Mutating a minibinder against an FeS cluster biogenesis domain-containing protein

The target was an FeS cluster biogenesis domain-containing protein, with the sequence: MAVELTEAAAKQVRELKRAQNLPENVFLRMGVKGGGCSGLSYSLEFDSEIGTHDKEFEIDGIRVVVDKKSYLYLNGTTLDYVQQGLTGGFTFLNPSAKSSCGCGTSFSA

The starting minibinder had the sequence: GPPRARFYPRLLPDGKVKFEMYDPEKLSKEELRELIRQFERIAELMRRDPERYERIFMSTRRNVQEFIRYLRRLLAQ

Folding the sequences together gives this model.
Amino acid sequence: MAVELTEAAAKQVRELKRAQNLPENVFLRMGVKGGGCSGLSYSLEFDSEIGTHDKEFEIDGIRVVVDKKSYLYLNGTTLDYVQQGLTGGFTFLNPSAKSSCGCGTSFSA
Amino acid sequence: GPPRARFYPRLLPDGKVKFEMYDPEKLSKEELRELIRQFERIAELMRRDPERYERIFMSTRRNVQEFIRYLRRLLAQ
């Protein structure tokens, strides 16, 4: 249906905004770069610029923005946060319903 | 345990943080060298101001240093 965030992910996004002293108008951009046989390149970053092909969602008070191409891969995913021992804590609970290897749609997760 | 495909921090030139998902075991040697350099910079920030940067990077200096050791093992293969 759309992109989702768990409560844990939303809390951590808000904490990161505070830790970086980011203004209220800054939103979370979720993106996908690359694909094909070179691997997947999902990204999360804070941004304030919205383009004409961006899709915008509000989840637990968090503005989330996804460009149209990235939404093809991100629709139906849920971003979670799980405390891990080494680095990073954001992860996906469920990948998009379908993935295929190759030059068309090329991620699994 | 060893990391899998997850979001990992990257320090941007303006001091902001971006998170990118990758599997370290799929990276080329050049990508591994660049990643080690990036995490060495992150560990240095944590040494200078741990309370700030451990929150921003959601980790500790010790954990980052352990991750760097893991990346160096991958590079040596």
């Amino acid at each position: 249906m759309a992109v989702e965030l768990t409560e844990a992910a939303a809390k951590q996004v808000r904490e990161l905004k505070r830790a970086q002293n980011l203004p209220e108008n800054v939103f979370l951009r979720m993106g996908v770069k690359g694909g094909g046989c070179s691997g997947l390149s999902y990204s999360l970053e804070f941004d304030s610029e919205i383009g004409t092909h961006d899709k915008e969602f509000e989840i637990d008070g968090i503005r989330v923005v996804v460009d149209k191409k990235s939404y093809l891969y991100l629709n139906g995913t849920t971003l979670d946060y799980v405390q891990q021992g080494l680095t990073g804590g954001f992860t996906f609970l469920n990948p998009s319903a379908k993935s295929s290897c190759g030059c068309g749609t090329s991620f699994s997760a | 345990g060893p990391p899998r495909a997850r979001f990992y921090p990257r320090l941007l030139p303006d001091g902001k943080v971006k998170f990118e998902m990758y599997d370290p075991e799929k990276l080329s040697k050049e990508e591994l060298r660049e990643l080690i350099r990036q995490f060495e910079r992150i560990a240095e920030l944590m040494r200078r101001d741990p309370e700030r940067y451990e929150r921003i990077f959601m980790s500790t200096r010790r954990n980052v240093q352990e991750f760097i050791r893991y990346l160096r093992r991958l590079l040596a293969q």

All structures and binding outcomes described here were predicted by computer rather than measured.

Introducing Phe19Met/Glu66Lys was predicted to lower binding sharply from the baseline, the best design so far and at this point the starting one. Phe19, on the binder's second strand, had packed against target Leu16 and Leu44 and formed a backbone hydrogen bond with Leu44. Glu66, in the third helix, had rested on target Leu86. The variant traded a rigid ring for a flexible chain and reversed a charge, and it could not be placed reliably on the target.

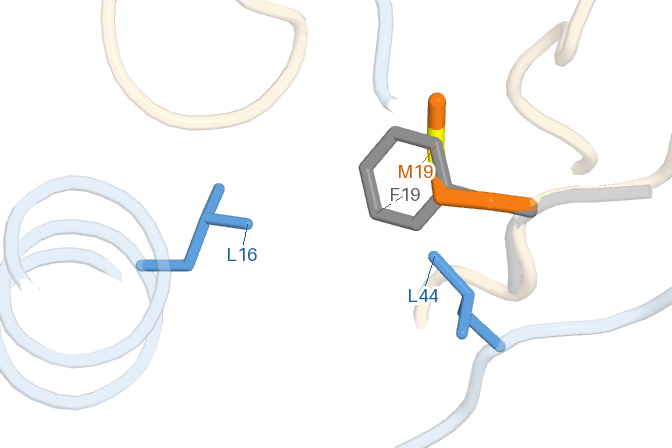
Phe19Met beside target Leu16 and Leu44, with the old side chain in gray, the new one in orange and target residues in blue. Each close-up shows one of several predicted models, with close polar atoms joined by dashes; a bond that most other predictions lack is treated as absent in the text.

The predicted affinity conferred by Val17Leu/Glu20Val trailed far behind that of the baseline. Both positions lay on the binder's second strand, where Val17 had only grazed target Gln20, and Glu20 target Tyr42 and Ser43. The variant had no dependable binding mode, a loss that such light contacts did not explain.

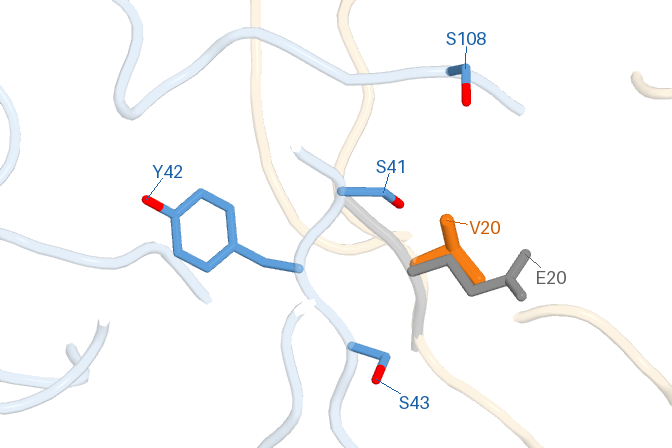
Glu20Val with target Ser41, Tyr42 and Ser43.

Relative to the baseline, Met21Ile/Glu66Pro seemed in the model to strongly disfavor complex formation. Binder Met21 had paired its backbone with target Tyr42 and packed against Tyr42 and Phe92. Branched isoleucine has a shorter reach, while proline, which lacks a backbone amide hydrogen, could have disrupted the third helix beside target Leu86. Either might explain why no clear complex emerged.

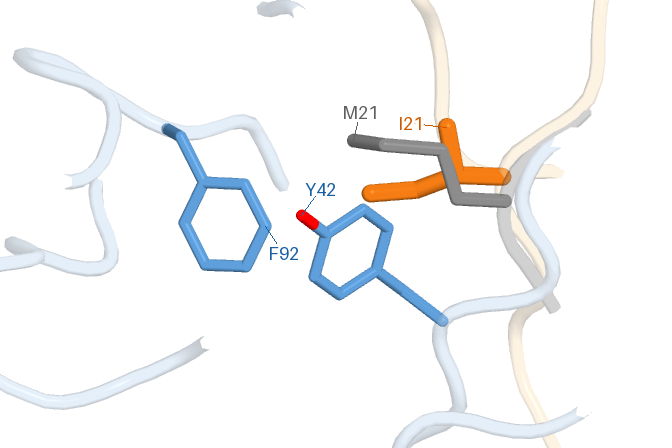
Met21Ile, laid onto the earlier design's pose, with target Tyr42 and Phe92.

Phe19Trp/Phe39Tyr amounted to a large downgrade in predicted binding, and the variant's position on the target was uncertain. Both mutations kept an aromatic ring. Tryptophan, however, demanded more room against target Leu16 and Leu44, and tyrosine added a hydroxyl where Phe39, in the binder's first helix, had packed on target Thr87. Crowding at either site was plausible.

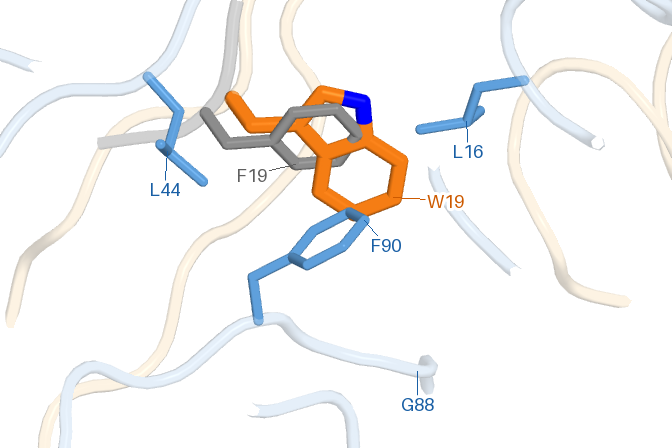
Phe19Trp among target Leu16, Leu44, Gly88 and Phe90.

For the Tyr8Leu/Phe67Leu variant, the computed affinity declined steeply. Tyr8, on the binder's first strand, had just brushed target Thr87, while Phe67, in the third helix, had lain against Leu86 and Thr87. No trustworthy arrangement of the complex remained. Removing two rings may have loosened the binder's own packing as well as its contact with the target.

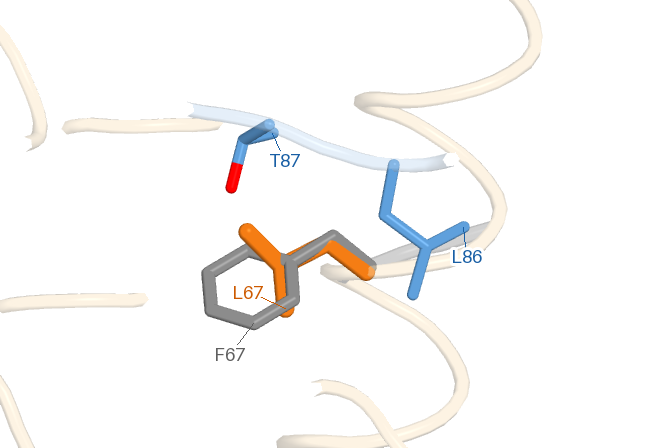
Phe67Leu, overlaid on the earlier design's pose, near target Leu86 and Thr87.

With Lys18Glu/Phe39Met, predicted binding worsened greatly, and the model settled on no convincing complex. Binder Lys18, on the second strand, had sat near the like charge of target Lys33 while packing on target Glu45. A glutamate might have relieved one repulsion only to create another. Its effect could not be separated from the loss of the Phe39 ring beside target Thr87.

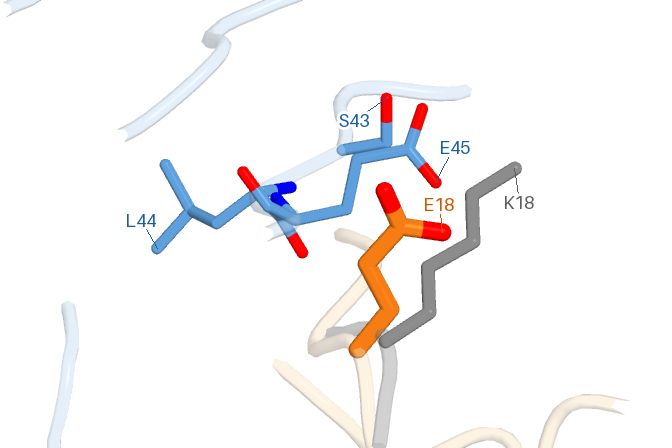
Lys18Glu, placed on the earlier design's pose, with target Ser43, Leu44 and Glu45.

Introducing Asn63Asp alone was predicted to lower binding. Asn63, in the binder's third helix, had packed on target Leu86, and the variant could not be docked with confidence. Aspartate is almost the same shape as asparagine, so the likely cause was the negative charge beside a nonpolar side chain, or the loss of the amide's hydrogen bond donor.

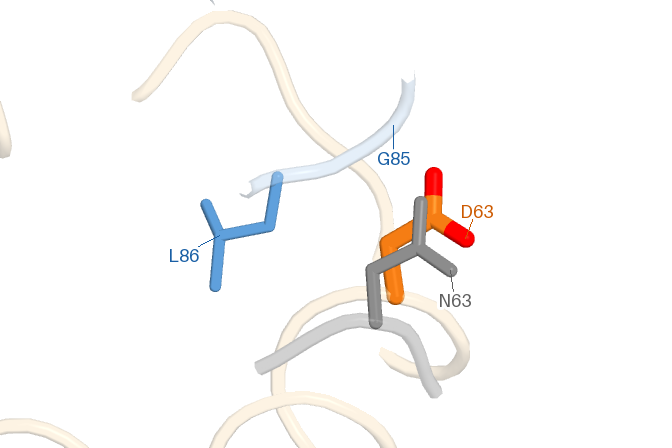
Asn63Asp next to target Gly85 and Leu86.

The affinity computed for Glu20Asn fell far short of that of the baseline, and the binding mode became unclear. This single mutation shortened and neutralized a binder side chain that had made only glancing contact with target Tyr42 and Ser43. The contacts offered little explanation, although asparagine's poor preference for strands may have unsettled the backbone pairing on either side.

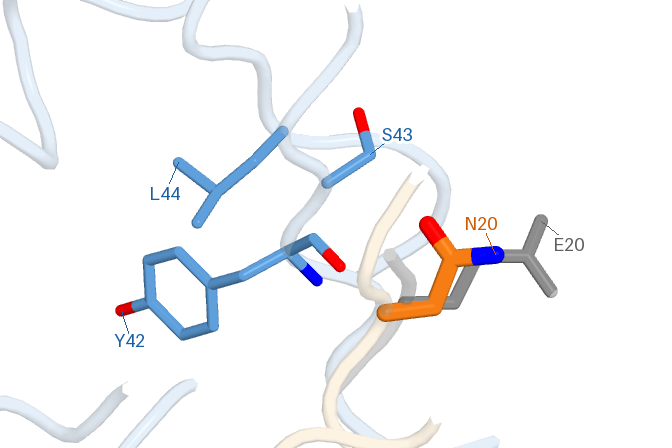
Glu20Asn, superimposed on the earlier design's pose, with target Tyr42, Ser43 and Leu44.

Relative to the baseline, Phe39Tyr/Met58Ser appeared to disfavor the modelled complex, leaving no well-defined placement. Met58, in a binder loop, had packed against target Gln12, Leu16, Tyr81 and Phe90. Small, polar serine would be expected to leave this largely hydrophobic site unfilled, although the hydroxyl added near target Thr87 may also have contributed.

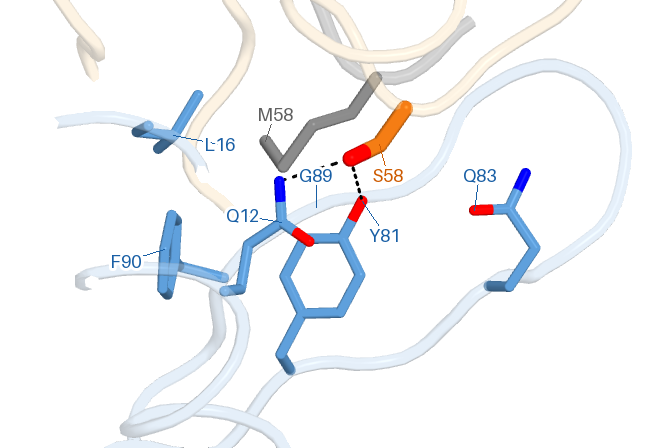
Met58Ser with target Gln12, Leu16, Tyr81 and Phe90.

Phe19Met on its own was a major downgrade to predicted binding. With no reliable complex even when binder Glu66 was left intact, this mutation was sufficient to do the damage. Methionine is hydrophobic and can make the same backbone hydrogen bond to target Leu44, which suggested that the flat, rigid shape of phenylalanine mattered against Leu16 and Leu44.

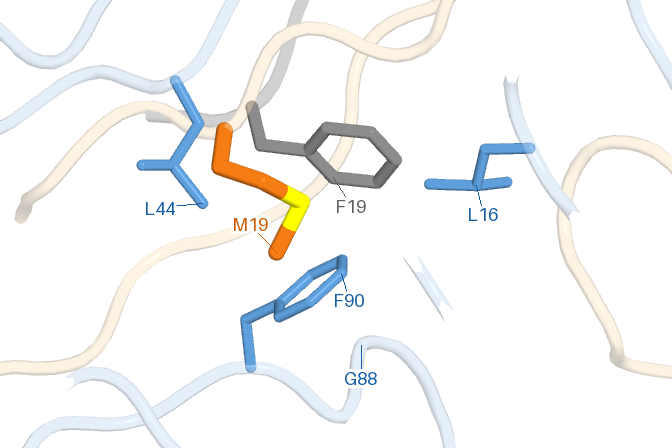
Phe19Met, laid onto the earlier design's pose, among target Leu16, Leu44, Gly88 and Phe90.

For the Tyr8Met/Phe19Tyr variant, the predicted affinity declined, and the interface could not be established. Tyrosine preserved the ring at binder position 19 but brought a polar hydroxyl toward the target's Leu16 and Leu44, where it may have lacked a partner. The simultaneous loss of the Tyr8 ring near target Thr87 left the cause open.

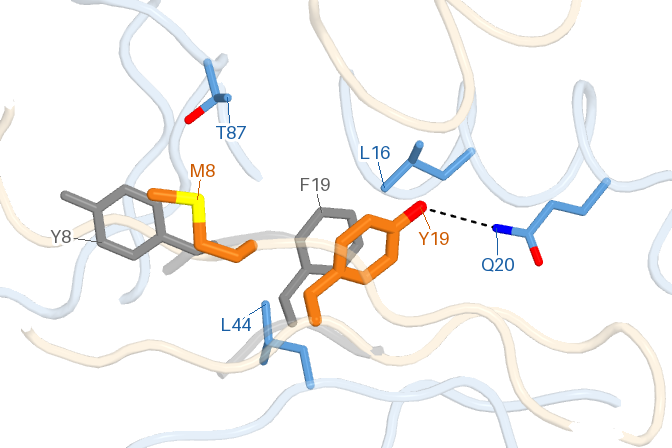
Phe19Tyr and Tyr8Met with target Leu16, Gln20, Leu44 and Thr87.

When Phe39Lys was made alone, computed binding worsened markedly. A charged, flexible chain replaced the ring that had met target Thr87, and no credible complex was found. That one contact seemed a thin explanation for so large a loss, so Phe39 may also have helped to pack the binder's first helix against the rest of its fold.

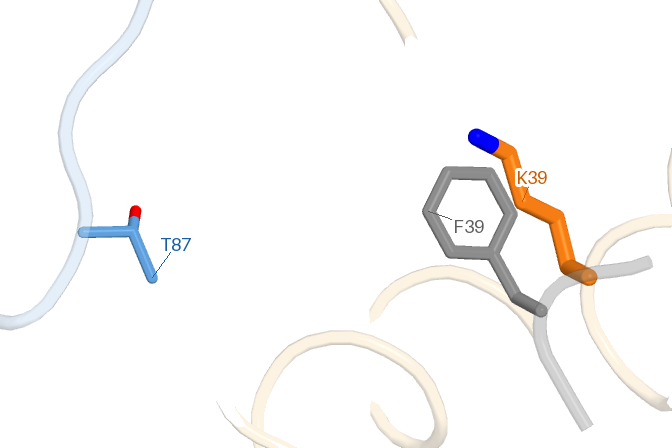
Phe39Lys near target Thr87.

Introducing Ala5Asn/Leu12Arg was predicted to raise binding. Neither original binder residue had kept steady contact with the target. Asn5, in a loop near the amino terminus, now hydrogen bonded through its backbone to target Thr91, and Arg12, on the first strand, formed a salt bridge with target Glu45. Arginine's long, positive side chain suited that acidic partner, but the gain could not be assigned to either mutation. Both were carried into the new baseline.

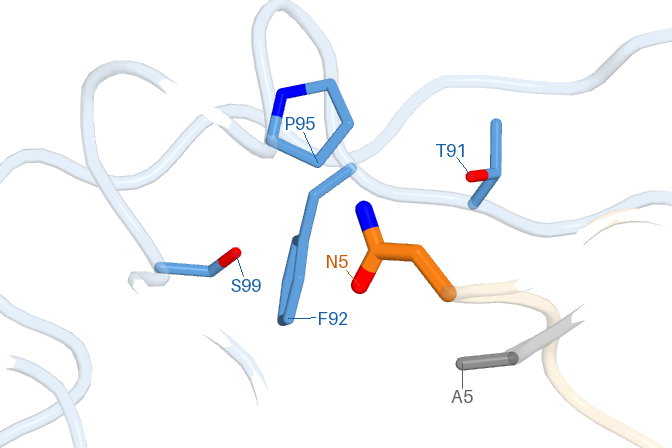
Ala5Asn with target Thr91, Phe92, Pro95 and Ser99.

The predicted affinity conferred by Phe67Tyr far exceeded that of the baseline. Binder Phe67 had packed on target Leu86 and Thr87, yet Tyr67 made no lasting contact with the target. Elsewhere, binder Asn5 exchanged its bond to Thr91 for one to the target's Phe92 backbone, and binder Arg6 gave up a hydrogen bond to the Gln84 backbone and packed on Gly89. Binder Glu20 settled against target Ser43, while binder Phe7 lost contact with Thr91. The benefit was therefore probably indirect, perhaps from a hydroxyl-bearing ring shifting how the binder sat. Tyr67 joined Asn5 and Arg12 in the baseline.

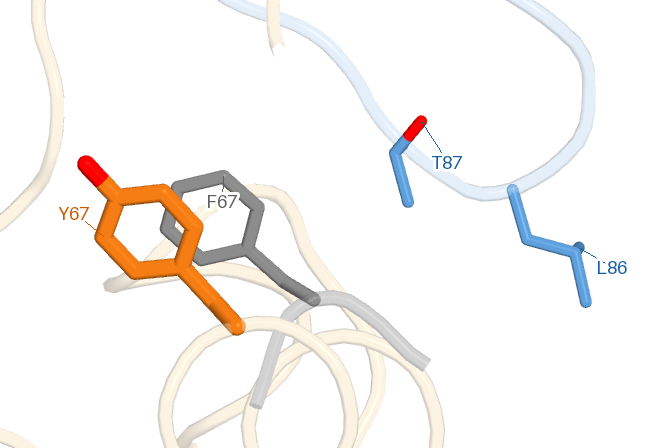
Phe67Tyr with target Leu86 and Thr87.

Relative to this baseline, Phe7Ser/Asn63Lys seemed to weigh heavily against complex formation in the model. Phe7, in a binder loop, had packed on target Tyr42, Ser43, Leu44, Leu79, Phe90 and Phe92 and formed a backbone hydrogen bond with Phe90. Serine could hardly fill that pocket, and lysine added a charge where binder Asn63 now lay against target Thr87. The variant's placement was unresolved.

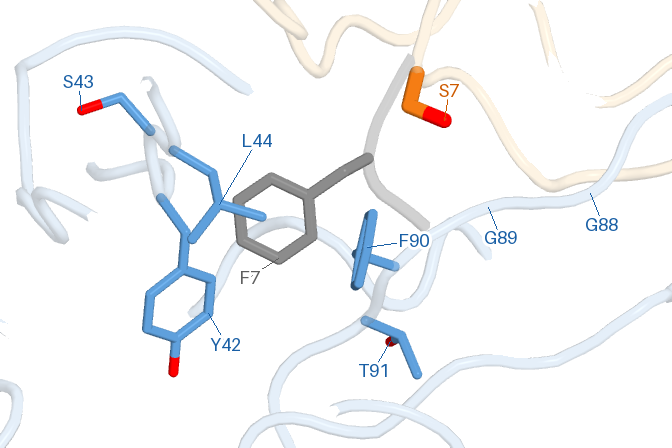
Phe7Ser with target Tyr42, Ser43, Leu44 and Phe90.

Phe7Thr/Met21Tyr represented a severe downgrade to predicted binding. Binder Thr7 kept the backbone pairing with target Phe90, added another hydrogen bond to that backbone and still touched Tyr42 and Phe92, but no longer packed on Ser43, Leu44, Leu79 or Phe90. Binder Tyr21 kept its backbone bond to target Tyr42 but packed on Ser41 instead of Tyr42 and Phe92. Among other shifts, binder Arg4, Asn5 and Arg6 gained hydrogen bonds to the target's backbone, while binder Met58 lost contact with target Leu16. The added polar contacts apparently could not compensate for the lost hydrophobic packing.

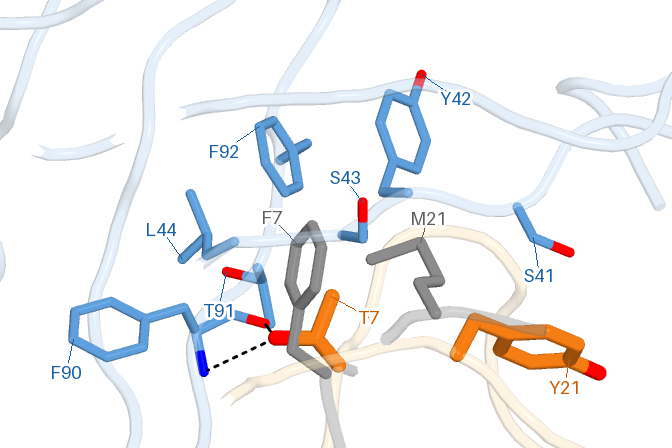
Phe7Thr and Met21Tyr with target Ser41, Tyr42, Leu44, Phe90 and Phe92.

For the Phe7Ile/Lys26Tyr variant, the modelled affinity dropped substantially, and no binding mode could be trusted. Isoleucine kept binder position 7 hydrophobic, but its short, branched chain may have fitted poorly among the target's Tyr42, Phe90 and Phe92 rings. Replacing Lys26, a binder loop residue that had touched target Ser38, could also have played a part.

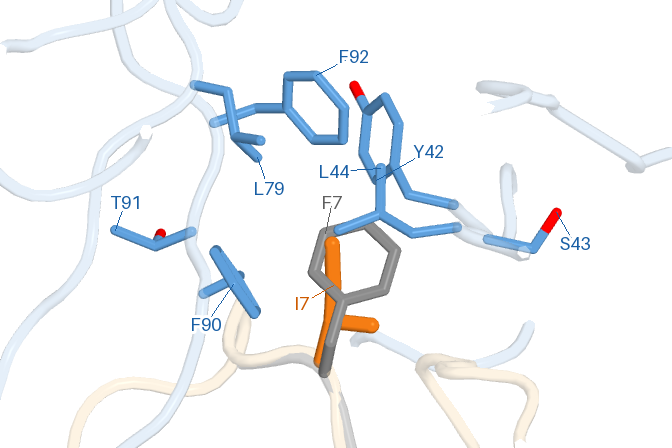
Phe7Ile amid target Tyr42, Leu44, Leu79, Phe90 and Phe92.

With Phe19Ser/Glu20Asn, predicted binding worsened by a wide margin, and the complex was poorly defined. In the baseline, binder Phe19 had packed on target Leu16 and paired with the Leu44 backbone, while binder Glu20 had packed on Ser43. The result agreed with the earlier single mutations at both positions, and two small polar residues probably supported this strand poorly.

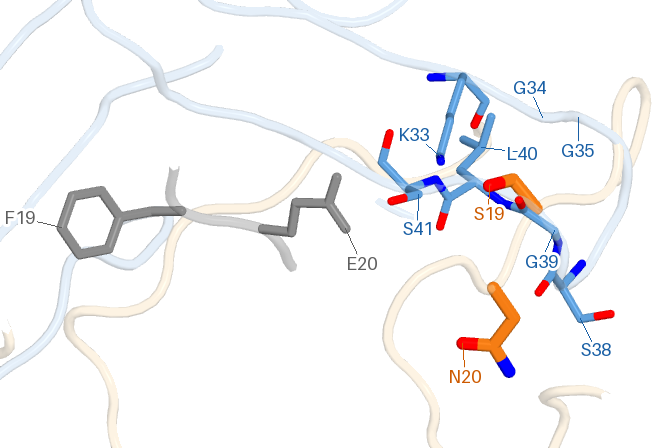
Phe19Ser and Glu20Asn, overlaid on the earlier design's pose, with target Lys33, Ser38, Leu40 and Ser41.

Introducing Arg55Lys/Ile56Phe was predicted to lower binding greatly, with no secure placement of the binder. These residues, in its second helix, had faced a target helix: Arg55 formed a salt bridge with Glu15 and packed on Ala19, and Ile56 packed on Ala19 and Gln20. Lysine kept the charge but lacked arginine's reach and broad hydrogen bonding group, while phenylalanine may have been too bulky between the helices.

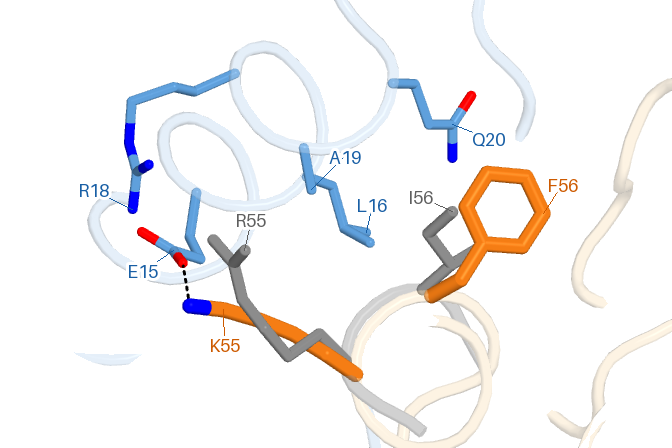
Arg55Lys and Ile56Phe with target Glu15, Leu16, Ala19 and Gln20.

The best design overall was Ala5Asn/Leu12Arg/Phe67Tyr, which had a confidently modelled interface and was predicted to bind far better than the starting design. Its sequence was: GPPRNRFYPRLRPDGKVKFEMYDPEKLSKEELRELIRQFERIAELMRRDPERYERIFMSTRRNVQEYIRYLRRLLAQ

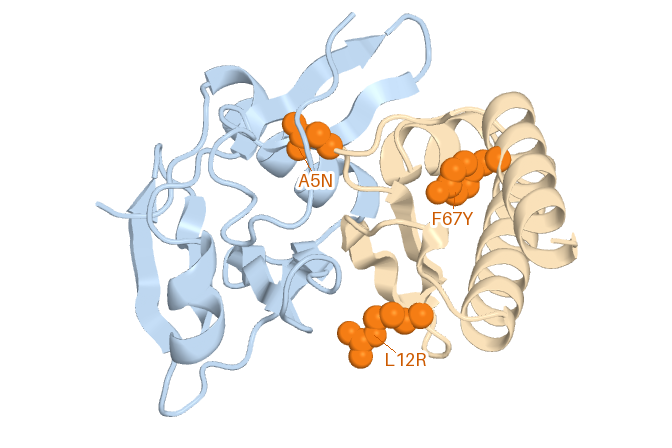
The whole final complex, with the target in pale blue, the binder in pale orange and the side chains that differ from the start as orange spheres.

The predictions favored a binder that paired its backbone with the target's strands, through positions 7, 19 and 21, and covered the neighboring hydrophobic surface. Phenylalanine suited position 7, in the pocket lined by target Tyr42, Leu44, Leu79, Phe90 and Phe92, and position 19, against target Leu16. Methionine suited position 21, against target Tyr42 and Phe92, and position 58, among target Gln12, Leu16, Tyr81 and Phe90. Of these, only position 19 was tested singly, so the other preferences rested on contacts and paired mutations.

Around this center, the favored design placed Arg12 and Arg55 opposite target Glu45 and Glu15, Ile56 against target Ala19 and Gln20, and Asn5 within hydrogen bonding reach of the target's Phe92 backbone. Tyrosine was strongly preferred to phenylalanine at binder position 67, despite making no steady contact. The predictions argued against shrinking or reshaping the central hydrophobic side chains, even in exchange for hydrogen bonds, and against a lysine at position 39, an aspartate at 63 or an asparagine in place of Glu20.